Designing a minibinder against a bacterial Aha1-like domain protein

The target is a bacterial protein containing an Activator of Hsp90 ATPase homologue 1/2-like C-terminal domain. Its site is a face of beta strands bordered by loops rich in charged residues. The binder is a helical miniprotein of 65 residues.

Target sequence: MTEMVVSESLERSAKLKTRSHIHEELFDVTPEGMFGILVTPSAICKWWGATQAIVLPKKGGIWAAAWGDEDDPDYVSSATLLEFDPPRRLTMKYGEYHAKSGQLPFRFSEDAITIFSIMEAEKGCTLRVEQTGFPADAAADDFYDACKTGWKNTFIGIRNYFNENPPK

Starting binder: MIDKIKFEKLNKLIEDSIYNVLKAEGVDANTMEKILDKYVKKMSKYNSFKELKKVVEEFEEELEQ

Predicted starting complex, target first:
């Protein structure tokens, strides 16, 4: 008797079409210095403008930041550290985004991650940031565009941080 | 209106994070359960980011022991 059933295989039910953005710039700091500011709460509060941050700097640890009012944040973003490979790589799996203005009109992909890659360069390092898992549909456009364009300002914040806090 | 803890998912992520770190440090199952129960209980009383931040800071200090 021939097997009639192929595994009902193709479970496509949760698959979302997604988009990503990538940002890459050269910084005149060591890879170790760059990695340090990504995982140090007080530095995050300066270069990213957060009012508070929570970091367990280990694989599987929490990364979270809050912006705005200390007692009633405007935004909270959280993640789990999937890869923690100082000084070269930090990967965050999206956990939750909470905004005082209301719920996002979309859901992130199960594969939503942020990848920080730090590559040694002749005069410092290159920081590459890739964020994935934004839905391709129009409901996510405003948030996707805000995040994508916001990294230009964030990289300026990083340069300002190092100008004010020169690494050795 | 009385809401539940605003950050239920953040609380869960922090709980999972504490578990992951303890496991990576090689803490035995009994000790891990006791530490987890301690911090889960602390977090169940809190509903602000600031309070959760303090919980994680306390945990980090305990790890340095």
């Amino acid at each position: 008797m021939t097997e009639m059933v192929v595994s009902e295989s193709l479970e496509r039910s949760a698959k979302l079409k997604t988009r990503s953005h990538i940002h890459e710039e050269l910084f005149d700091v060591t890879p170790e210095g760059m990695f340090g500011i990504l995982v140090t709460p007080s530095a995050i509060c300066k270069w990213w403008g957060a009012t508070q941050a929570i970091v367990l700097p280990k694989k599987g640890g929490i990364w979270a930041a809050a912006w705005g009012d200390e007692d009633d944040p405007d935004y909270v973003s959280s993640a789990t550290l999937l890869e923690f490979d100082p000084p070269r790589r930090l990967t965050m799996k999206y956990g939750e985004y909470h905004a005082k203005s209301g719920q996002l009109p979309f859901r992130f992909s199960e594969d939503a991650i942020t990848i920080f890659s730090i590559m040694e360069a002749e005069k410092g390092c290159t920081l590459r940031v890739e964020q994935t898992g934004f839905p391709a549909d129009a409901a996510a456009d405003d948030f996707y565009d805000a995040c994508k364009t916001g990294w230009k300002n964030t990289f300026i914040g990083i340069r300002n941080y190092f100008n004010e806090n020169p690494p050795k | 209106m009385i809401d539940k803890i605003k950050f239920e998912k953040l609380n869960k992520l922090i709980e999972d994070s504490i578990y992951n770190v303890l496991k990576a440090e090689g803490v035995d199952a009994n000790t891990m359960e006791k530490i987890l129960d301690k911090y889960v209980k602390k977090m169940s009383k809190y509903n602000s980011f600031k309070e959760l931040k303090k919980v994680v800071e306390e945990f980090e200090e305990e790890l340095e022991q």

All structures and binding effects described here come from computed predictions rather than measurements. Each round mutates the binder and compares the variant with the best design so far, initially the starting one.

1. What is the predicted binding outcome of aspartate in place of Lys53 and leucine in place of Glu60? Result: A reduction. Both lie in the binder's third helix. Asp53 still rests against target Ile54, and Leu60 keeps the contact with target Leu56 while adding Pro57. Farther away, binder Leu13 leaves target Ile62, and binder Asn20 loses its hydrogen bond to the backbone of target Gly60. These losses may outweigh the added packing.

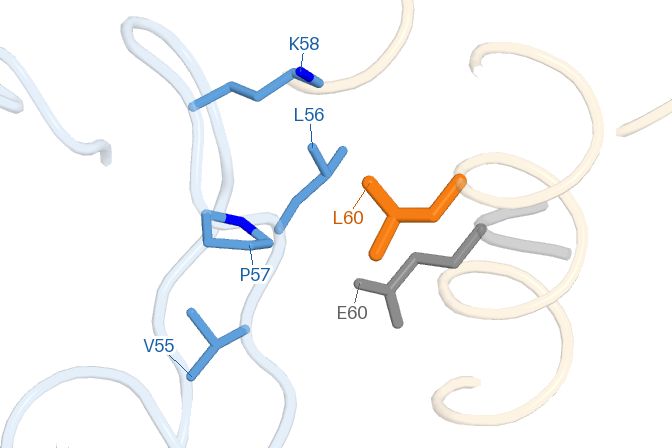
Leucine replaces Glu60 near target Leu56 and Pro57, with the old side chain gray, the new one orange and target residues blue. Dashes in these pictures mark polar contacts in a single prediction; the text follows the consensus of the predictions, so the two can differ.

2. Do alanine in place of Ile18 and serine in place of Phe49 favour predicted binding or disfavour it? Result: They strongly disfavour it. Ile18, in the first helix, has no steady target contact, whereas Phe49, in the third, covers a broad patch including target Gln52, Ile54, Ala66 and Val76. The variant cannot be placed on the target with confidence, so its contacts are unknown. Shrinking the ring to a small polar group is a plausible cause, though losing Ile18 could also unsettle the binder's fold.

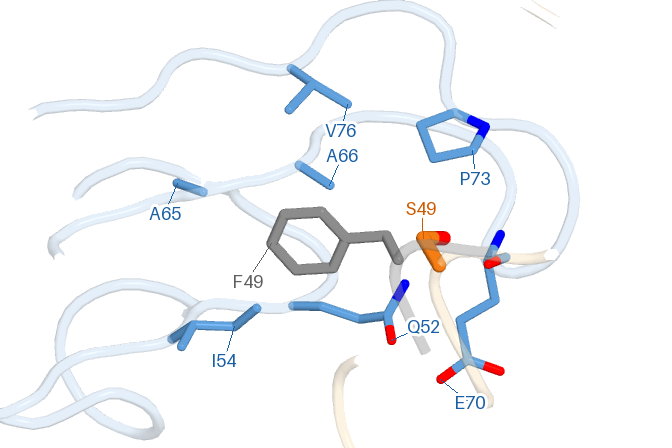
Serine replaces Phe49 near target Gln52, Ile54 and Val76, with the variant laid onto the earlier design's pose.

3. With leucine in place of Phe7 and tyrosine in place of Phe49, does predicted binding go down? Result: Yes, it drops sharply. Phe7, in the first helix, lies against target Val76 and His98, but Leu7 makes no lasting contact. Tyr49 keeps target Gln52 and Val76 and reaches Pro73, yet leaves Ile54 and the neighbouring alanines. Its hydroxyl may fit that nonpolar patch poorly, although either mutation could be responsible.

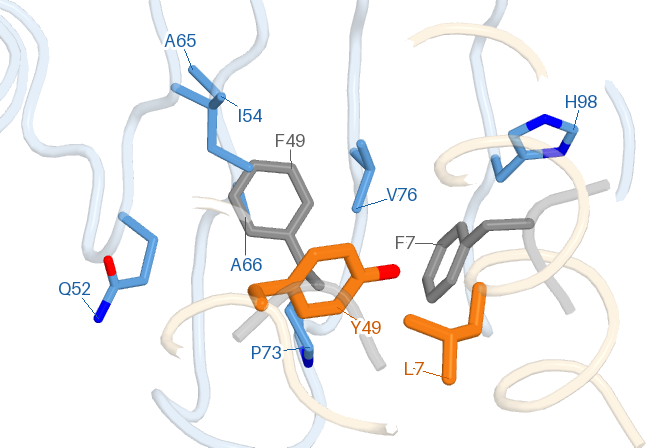
Tyrosine replaces Phe49 and leucine replaces Phe7, shown with target Gln52, Ile54, Val76 and His98.

4. Were the binder to carry histidine in place of Phe7 and arginine in place of Ser17, how would it fare? Result: Likely far worse than the best design so far. His7 fails to hold the old ring's contacts with target Val76 and His98. Midway along the same helix, Arg17 reaches target Thr80 but gives up serine's hydrogen bond to the backbone of target Ile62. Binder Asn20 also leaves target Gly60, suggesting that arginine is too bulky for this close approach.

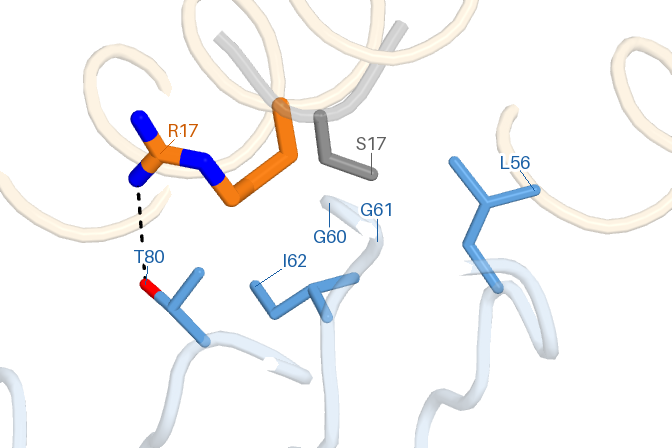
Arginine replaces Ser17 beside target Gly61, Ile62 and Thr80.

5. True or false: a variant with glutamate in place of Val21 and isoleucine in place of Leu52 is predicted to outperform the best design so far. Result: False, it falls far short. Val21, in the first helix, sits against target Leu56 and Lys58. Glu21 forms a salt bridge with that lysine but abandons the leucine, and binder Ser17 comes away from target Gly61 and Ile62. In the third helix, Ile52 firms up a marginal contact with target Ile54. The new charge pairing apparently cannot repay the lost fit.

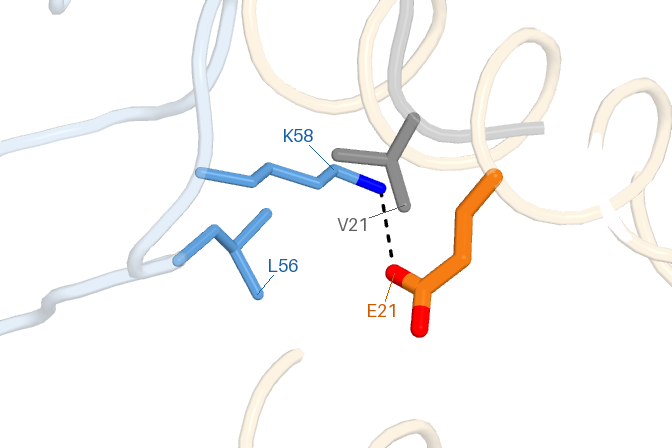
Glutamate replaces Val21 next to target Leu56 and Lys58.

6. What is the predicted binding outcome of threonine in place of Ser17 and tyrosine in place of Lys50? Result: No meaningful shift. Thr17 stays against target Gly61 and Ile62 without serine's hydrogen bond. In the third helix, Tyr50 gives up lysine's salt bridge to target Glu70 and only grazes target Gln52. Binder Asn20 leaves target Gly60 too. The contacts do not explain the tie, but these polar links seem individually dispensable. The starting design stays.

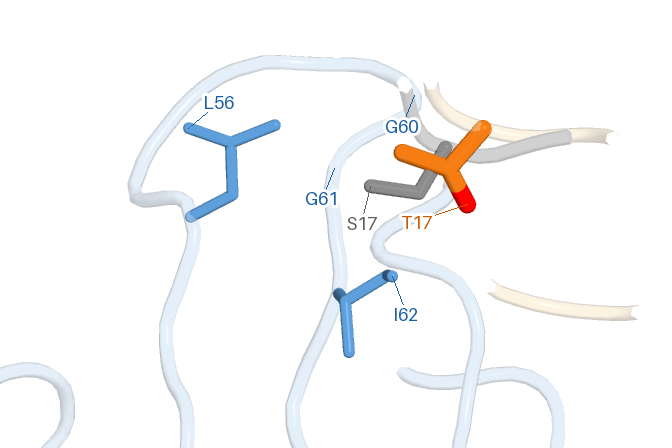
Threonine replaces Ser17 beside target Gly61 and Ile62.

7. Do glutamate in place of Leu10 and asparagine in place of Leu13 favour predicted binding or disfavour it? Result: They disfavour it. Both are in the first helix. Leu10's backbone hydrogen bond to target Glu96 gives way to a bond between Glu10 and target His98. Asn13 keeps target Ile62, loses Gly95 and hydrogen-bonds to Thr80. Burying polar groups costs them their contact with water, which may cancel the value of the new bonds.

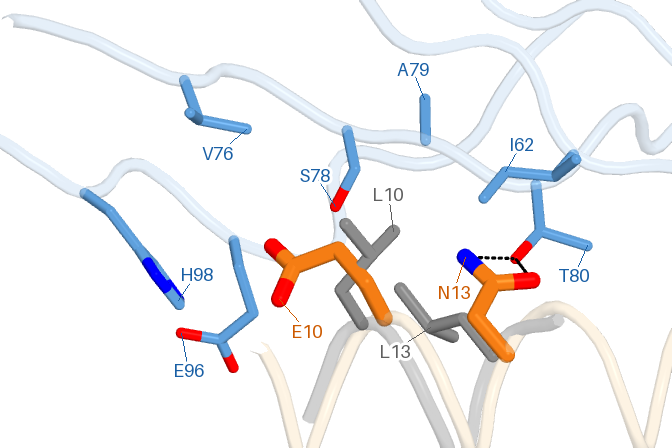
Asparagine replaces Leu13 and glutamate replaces Leu10, shown with target Ile62, Thr80, Glu96 and His98.

8. With phenylalanine in place of Leu13 and isoleucine in place of Lys42, does predicted binding go down? Result: Yes, it goes down. Phe13 retains target Ile62 and Gly95 and spreads onto Ser78, Ala79 and Thr80, while binder Asn20 loses its bond to target Gly60. Position 42, in the second helix, has no steady target contact in either form. The wider coverage does not account for the decline; crowding by the ring or an effect of Ile42 on the fold might.

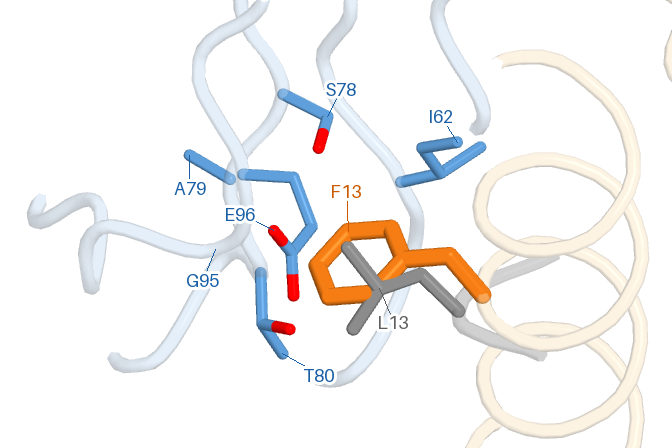
Phenylalanine replaces Leu13 among target Ile62, Ser78, Ala79 and Thr80.

9. Were the binder to carry methionine in place of Lys6 and valine in place of Ile14, how would it fare? Result: Likely better than the best design so far. Early in the first helix, Lys6 forms a salt bridge with target Asp72, whereas Met6 settles against target Tyr75, Val76, His98 and Ala99. Val14 only brushes target Ile62, which Ile14 contacts steadily. Binder Lys9 gains a salt bridge to target Glu96. Methionine's flexible, nonpolar chain plausibly suits this surface, though the smaller valine may also help the helix settle. Both mutations are carried forward.

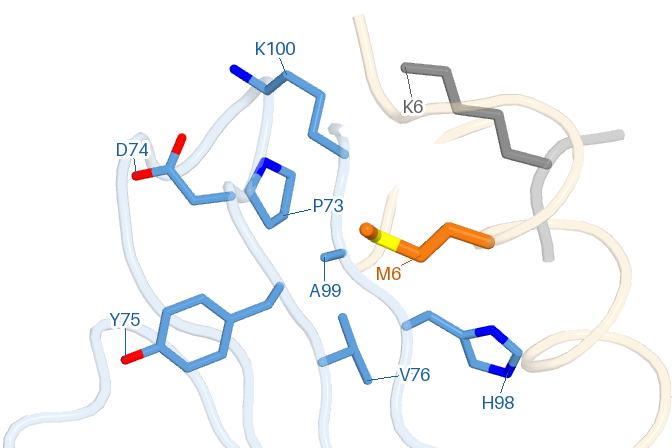
Methionine replaces Lys6 near target Tyr75, Val76, His98 and Ala99.

10. True or false: a variant with methionine in place of Val21 and leucine in place of Val56 is predicted to outperform the best design so far. Result: False, it does much worse. Met21 keeps target Leu56 and Lys58 and adds Gly61. Binder Leu56, in the third helix, touches target Ile54 and Leu56 just as valine does. Binder Leu10 leaves target Val76, but so little change hardly explains so large a drop. Two enlarged side chains may overfill the space around target Leu56.

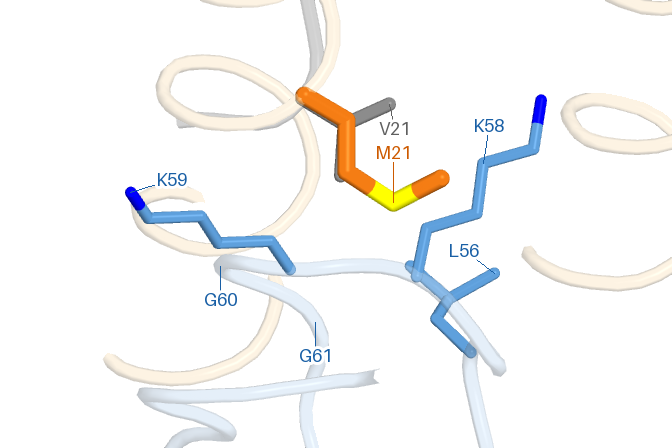
Methionine replaces Val21 beside target Leu56, Lys58 and Gly61.

11. What is the predicted binding outcome of aspartate in place of Ser17 and leucine in place of Phe49? Result: No meaningful shift. Asp17 preserves the hydrogen bond to the backbone of target Ile62, adds one to Thr80 and touches Gly60. Leu49 retains only target Gln52 from the ring's broad patch. A gain at 17 may offset a loss at 49, or leucine may simply be an adequate substitute. Neither mutation is kept.

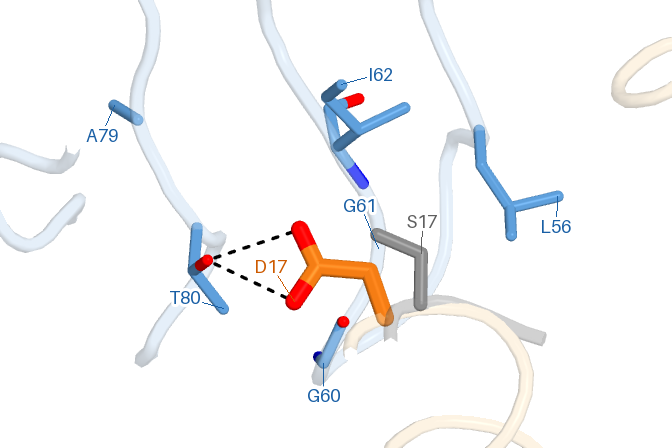
Aspartate replaces Ser17 near target Gly60, Ile62 and Thr80.

12. Do arginine in place of Ile2 and glutamine in place of Lys50 favour predicted binding or disfavour it? Result: They disfavour it. Ile2, in the binder's N-terminal tail, rests on target Pro73 and makes a backbone-to-backbone hydrogen bond with target Asp71. Arg2 loses both and merely skims target His98 and Lys100. Gln50 drops the salt bridge to target Glu70. Since round 6 tolerates losing that bridge, the displaced tail is the likelier cause.

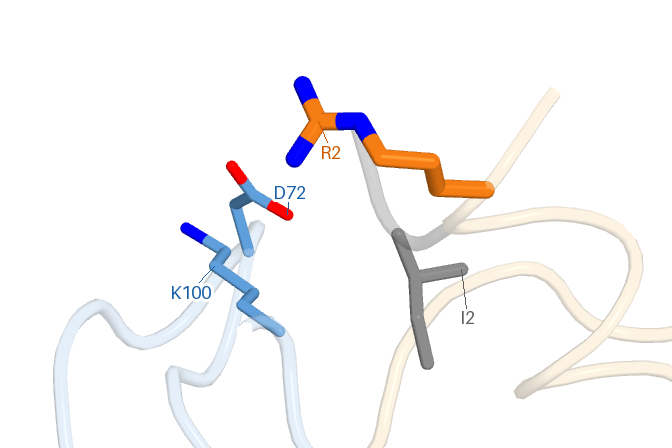
Arginine replaces Ile2 near target Asp72 and Lys100, with the old binder laid onto the new pose.

13. With serine in place of Met1 and methionine in place of Ile2, does predicted binding go down? Result: No, it goes up instead. Ser1 loses Met1's backbone bond to target Asp71 and barely reaches that loop, but Met2 keeps both its own bond to Asp71 and the contact with target Pro73. Elsewhere, binder Met6 gains target Lys100, binder Leu13 gains target Ala79, and binder Lys53 hydrogen-bonds to the backbone of target Ala53. The altered tail may let the whole binder seat better. Both mutations are carried forward.

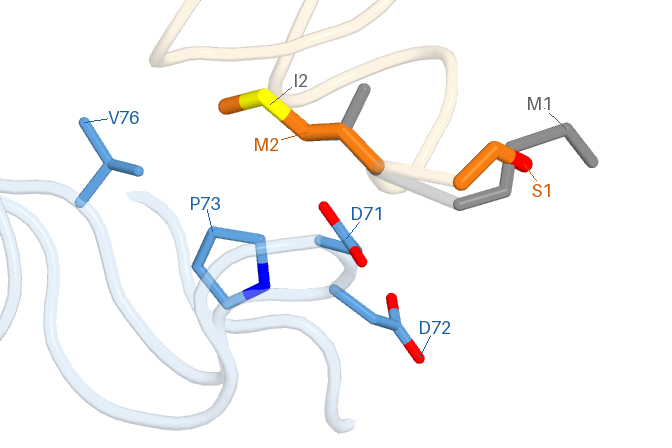
Methionine replaces Ile2 and serine replaces Met1 beside target Asp71, Asp72 and Pro73.

14. Were the binder to carry lysine in place of Met6 and isoleucine in place of Val14, how would it fare? Result: Likely worse than the best design so far. This reverses round 9. Ile14 regains steady contact with target Ile62, but Lys6 holds nothing where methionine meets target Val76, His98, Ala99 and Lys100. Binder Met2 also detaches from target Asp71 and Pro73. This supports the value of Met6 and Val14 together, without separating them.

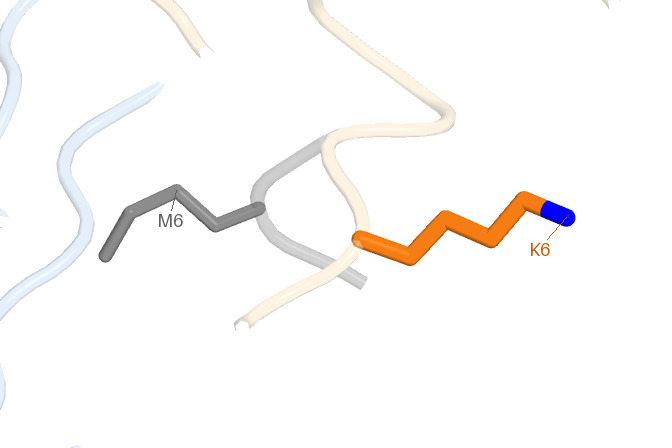
Lysine replaces Met6, with the old binder laid onto the new pose and no target residue close enough to be drawn.

15. True or false: a variant with histidine in place of Asp3 and leucine in place of Asn20 is predicted to outperform the best design so far. Result: False, it underperforms. In the tail, Asp3 hydrogen-bonds to target His98, while His3 turns to target Asp72, and binder Met2 loses its hold. In the first helix, Leu20 still touches target Gly60, but its side chain cannot bond to that backbone as asparagine's does. Binder Ser17 picks up a bond there, so the disturbed tail may matter more.

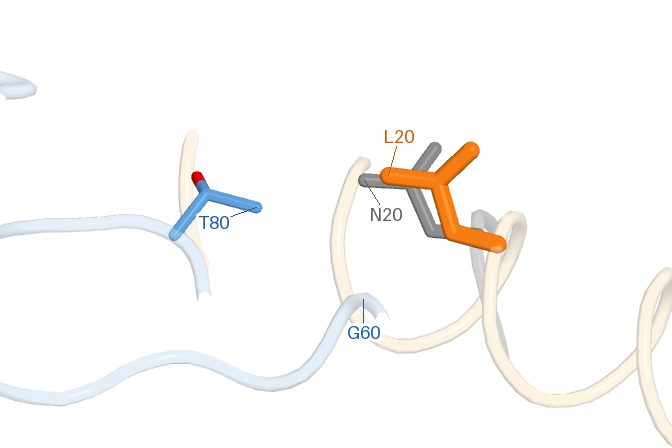
Leucine replaces Asn20 near target Gly60 and Thr80.

16. What is the predicted binding outcome of glycine in place of Lys9 and phenylalanine in place of Val21? Result: A large reduction. Gly9 removes the salt bridge and most of the contact with target Glu96, and glycine tends to destabilise helices. Phe21 meets the same target residues as valine, Leu56 and Lys58, so its bulk brings no new partner. Binder Met2 again lets go of the target. A weakened helix and crowding could both contribute.

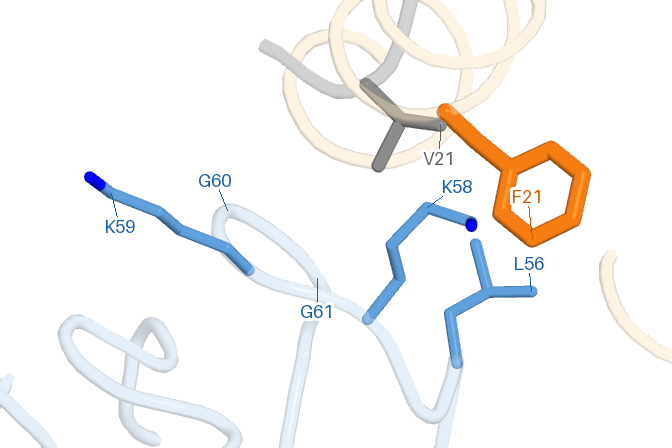
Phenylalanine replaces Val21 beside target Leu56 and Lys58.

17. Do tyrosine in place of Met6 and serine in place of Val21 favour predicted binding or disfavour it? Result: They disfavour it. Tyr6 keeps target Val76 and His98 but exchanges Ala99 and Lys100 for Glu96, and binder Met2 loses its bond to target Asp71. Ser21 hydrogen-bonds to target Lys58 but leaves Leu56. As in round 5, a polar link seems a poor trade for that nonpolar contact, though the rigid ring at 6 may share the cost.

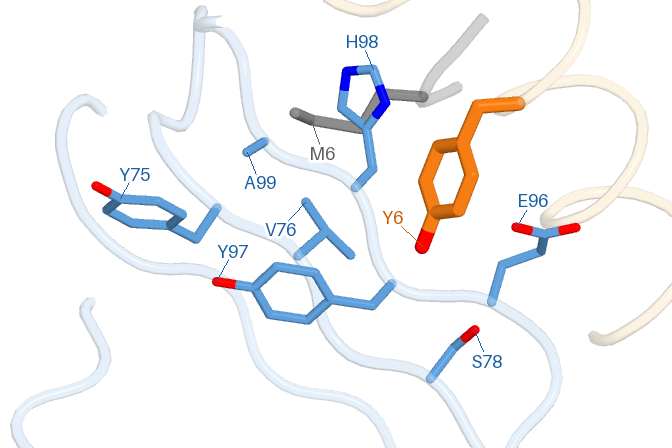
Tyrosine replaces Met6 near target Val76, Glu96 and His98.

18. With glutamate in place of Leu10 and tryptophan in place of Glu60, does predicted binding go down? Result: No, it stays about level. Leu10 touches the target only lightly here, while Glu10 lies against target Val76 and hydrogen-bonds to Ser78. Trp60 adds target Lys58 to the contacts with Leu56 and Pro57, but binder Leu63 loses that lysine, and binder Lys53 loses its bond to target Ala53. Gains and losses appear to balance, and neither mutation is kept. Tolerating Glu10 hints that Asn13 is the costlier change in round 7.

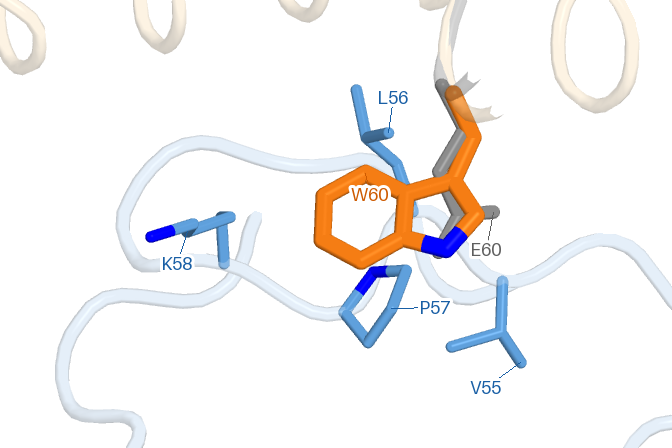
Tryptophan replaces Glu60 beside target Leu56, Pro57 and Lys58.

The best design overall is the one from round 13, which differs from the start by Ser1, Met2, Met6 and Val14. It is predicted to bind far better than the starting design, with a confidently modelled interface.

Final binder: SMDKIMFEKLNKLVEDSIYNVLKAEGVDANTMEKILDKYVKKMSKYNSFKELKKVVEEFEEELEQ

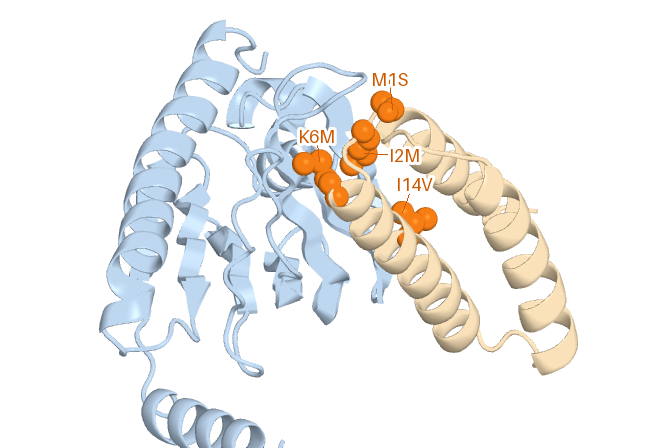
The whole final complex shows the target in pale blue, the binder in pale orange and the side chains that differ from the start as orange spheres.

Because mutations come in pairs, what the predictions favour at any single position remains an inference. At the binder's N-terminal end, they favour a nonpolar residue at 2 resting on target Pro73, with its backbone bonded to target Asp71. They also favour flexible methionine at 6 against target Val76 and His98, paired with valine at 14, and retaining Phe7, Asp3 for target His98 and Lys9 for target Glu96.

Farther along the first helix, they favour leucine at 13 over target Ile62, a small polar residue at 17, asparagine at 20 beside target Gly60, and compact valine at 21 against target Leu56. In the third helix, they favour a nonpolar side chain at 49, with phenylalanine covering the strands most broadly, and valine at 56 over target Ile54 and Leu56. Binder positions 10, 50 and 60 look more permissive.

The changes to avoid, judging by predicted binding, are arginine at 2 or 17, serine or tyrosine at 49, glycine at 9, and bulkier or polar replacements at 13 and 21. On this target, the models favour a snug fit and a well-seated tail over extra bulk or an added salt bridge.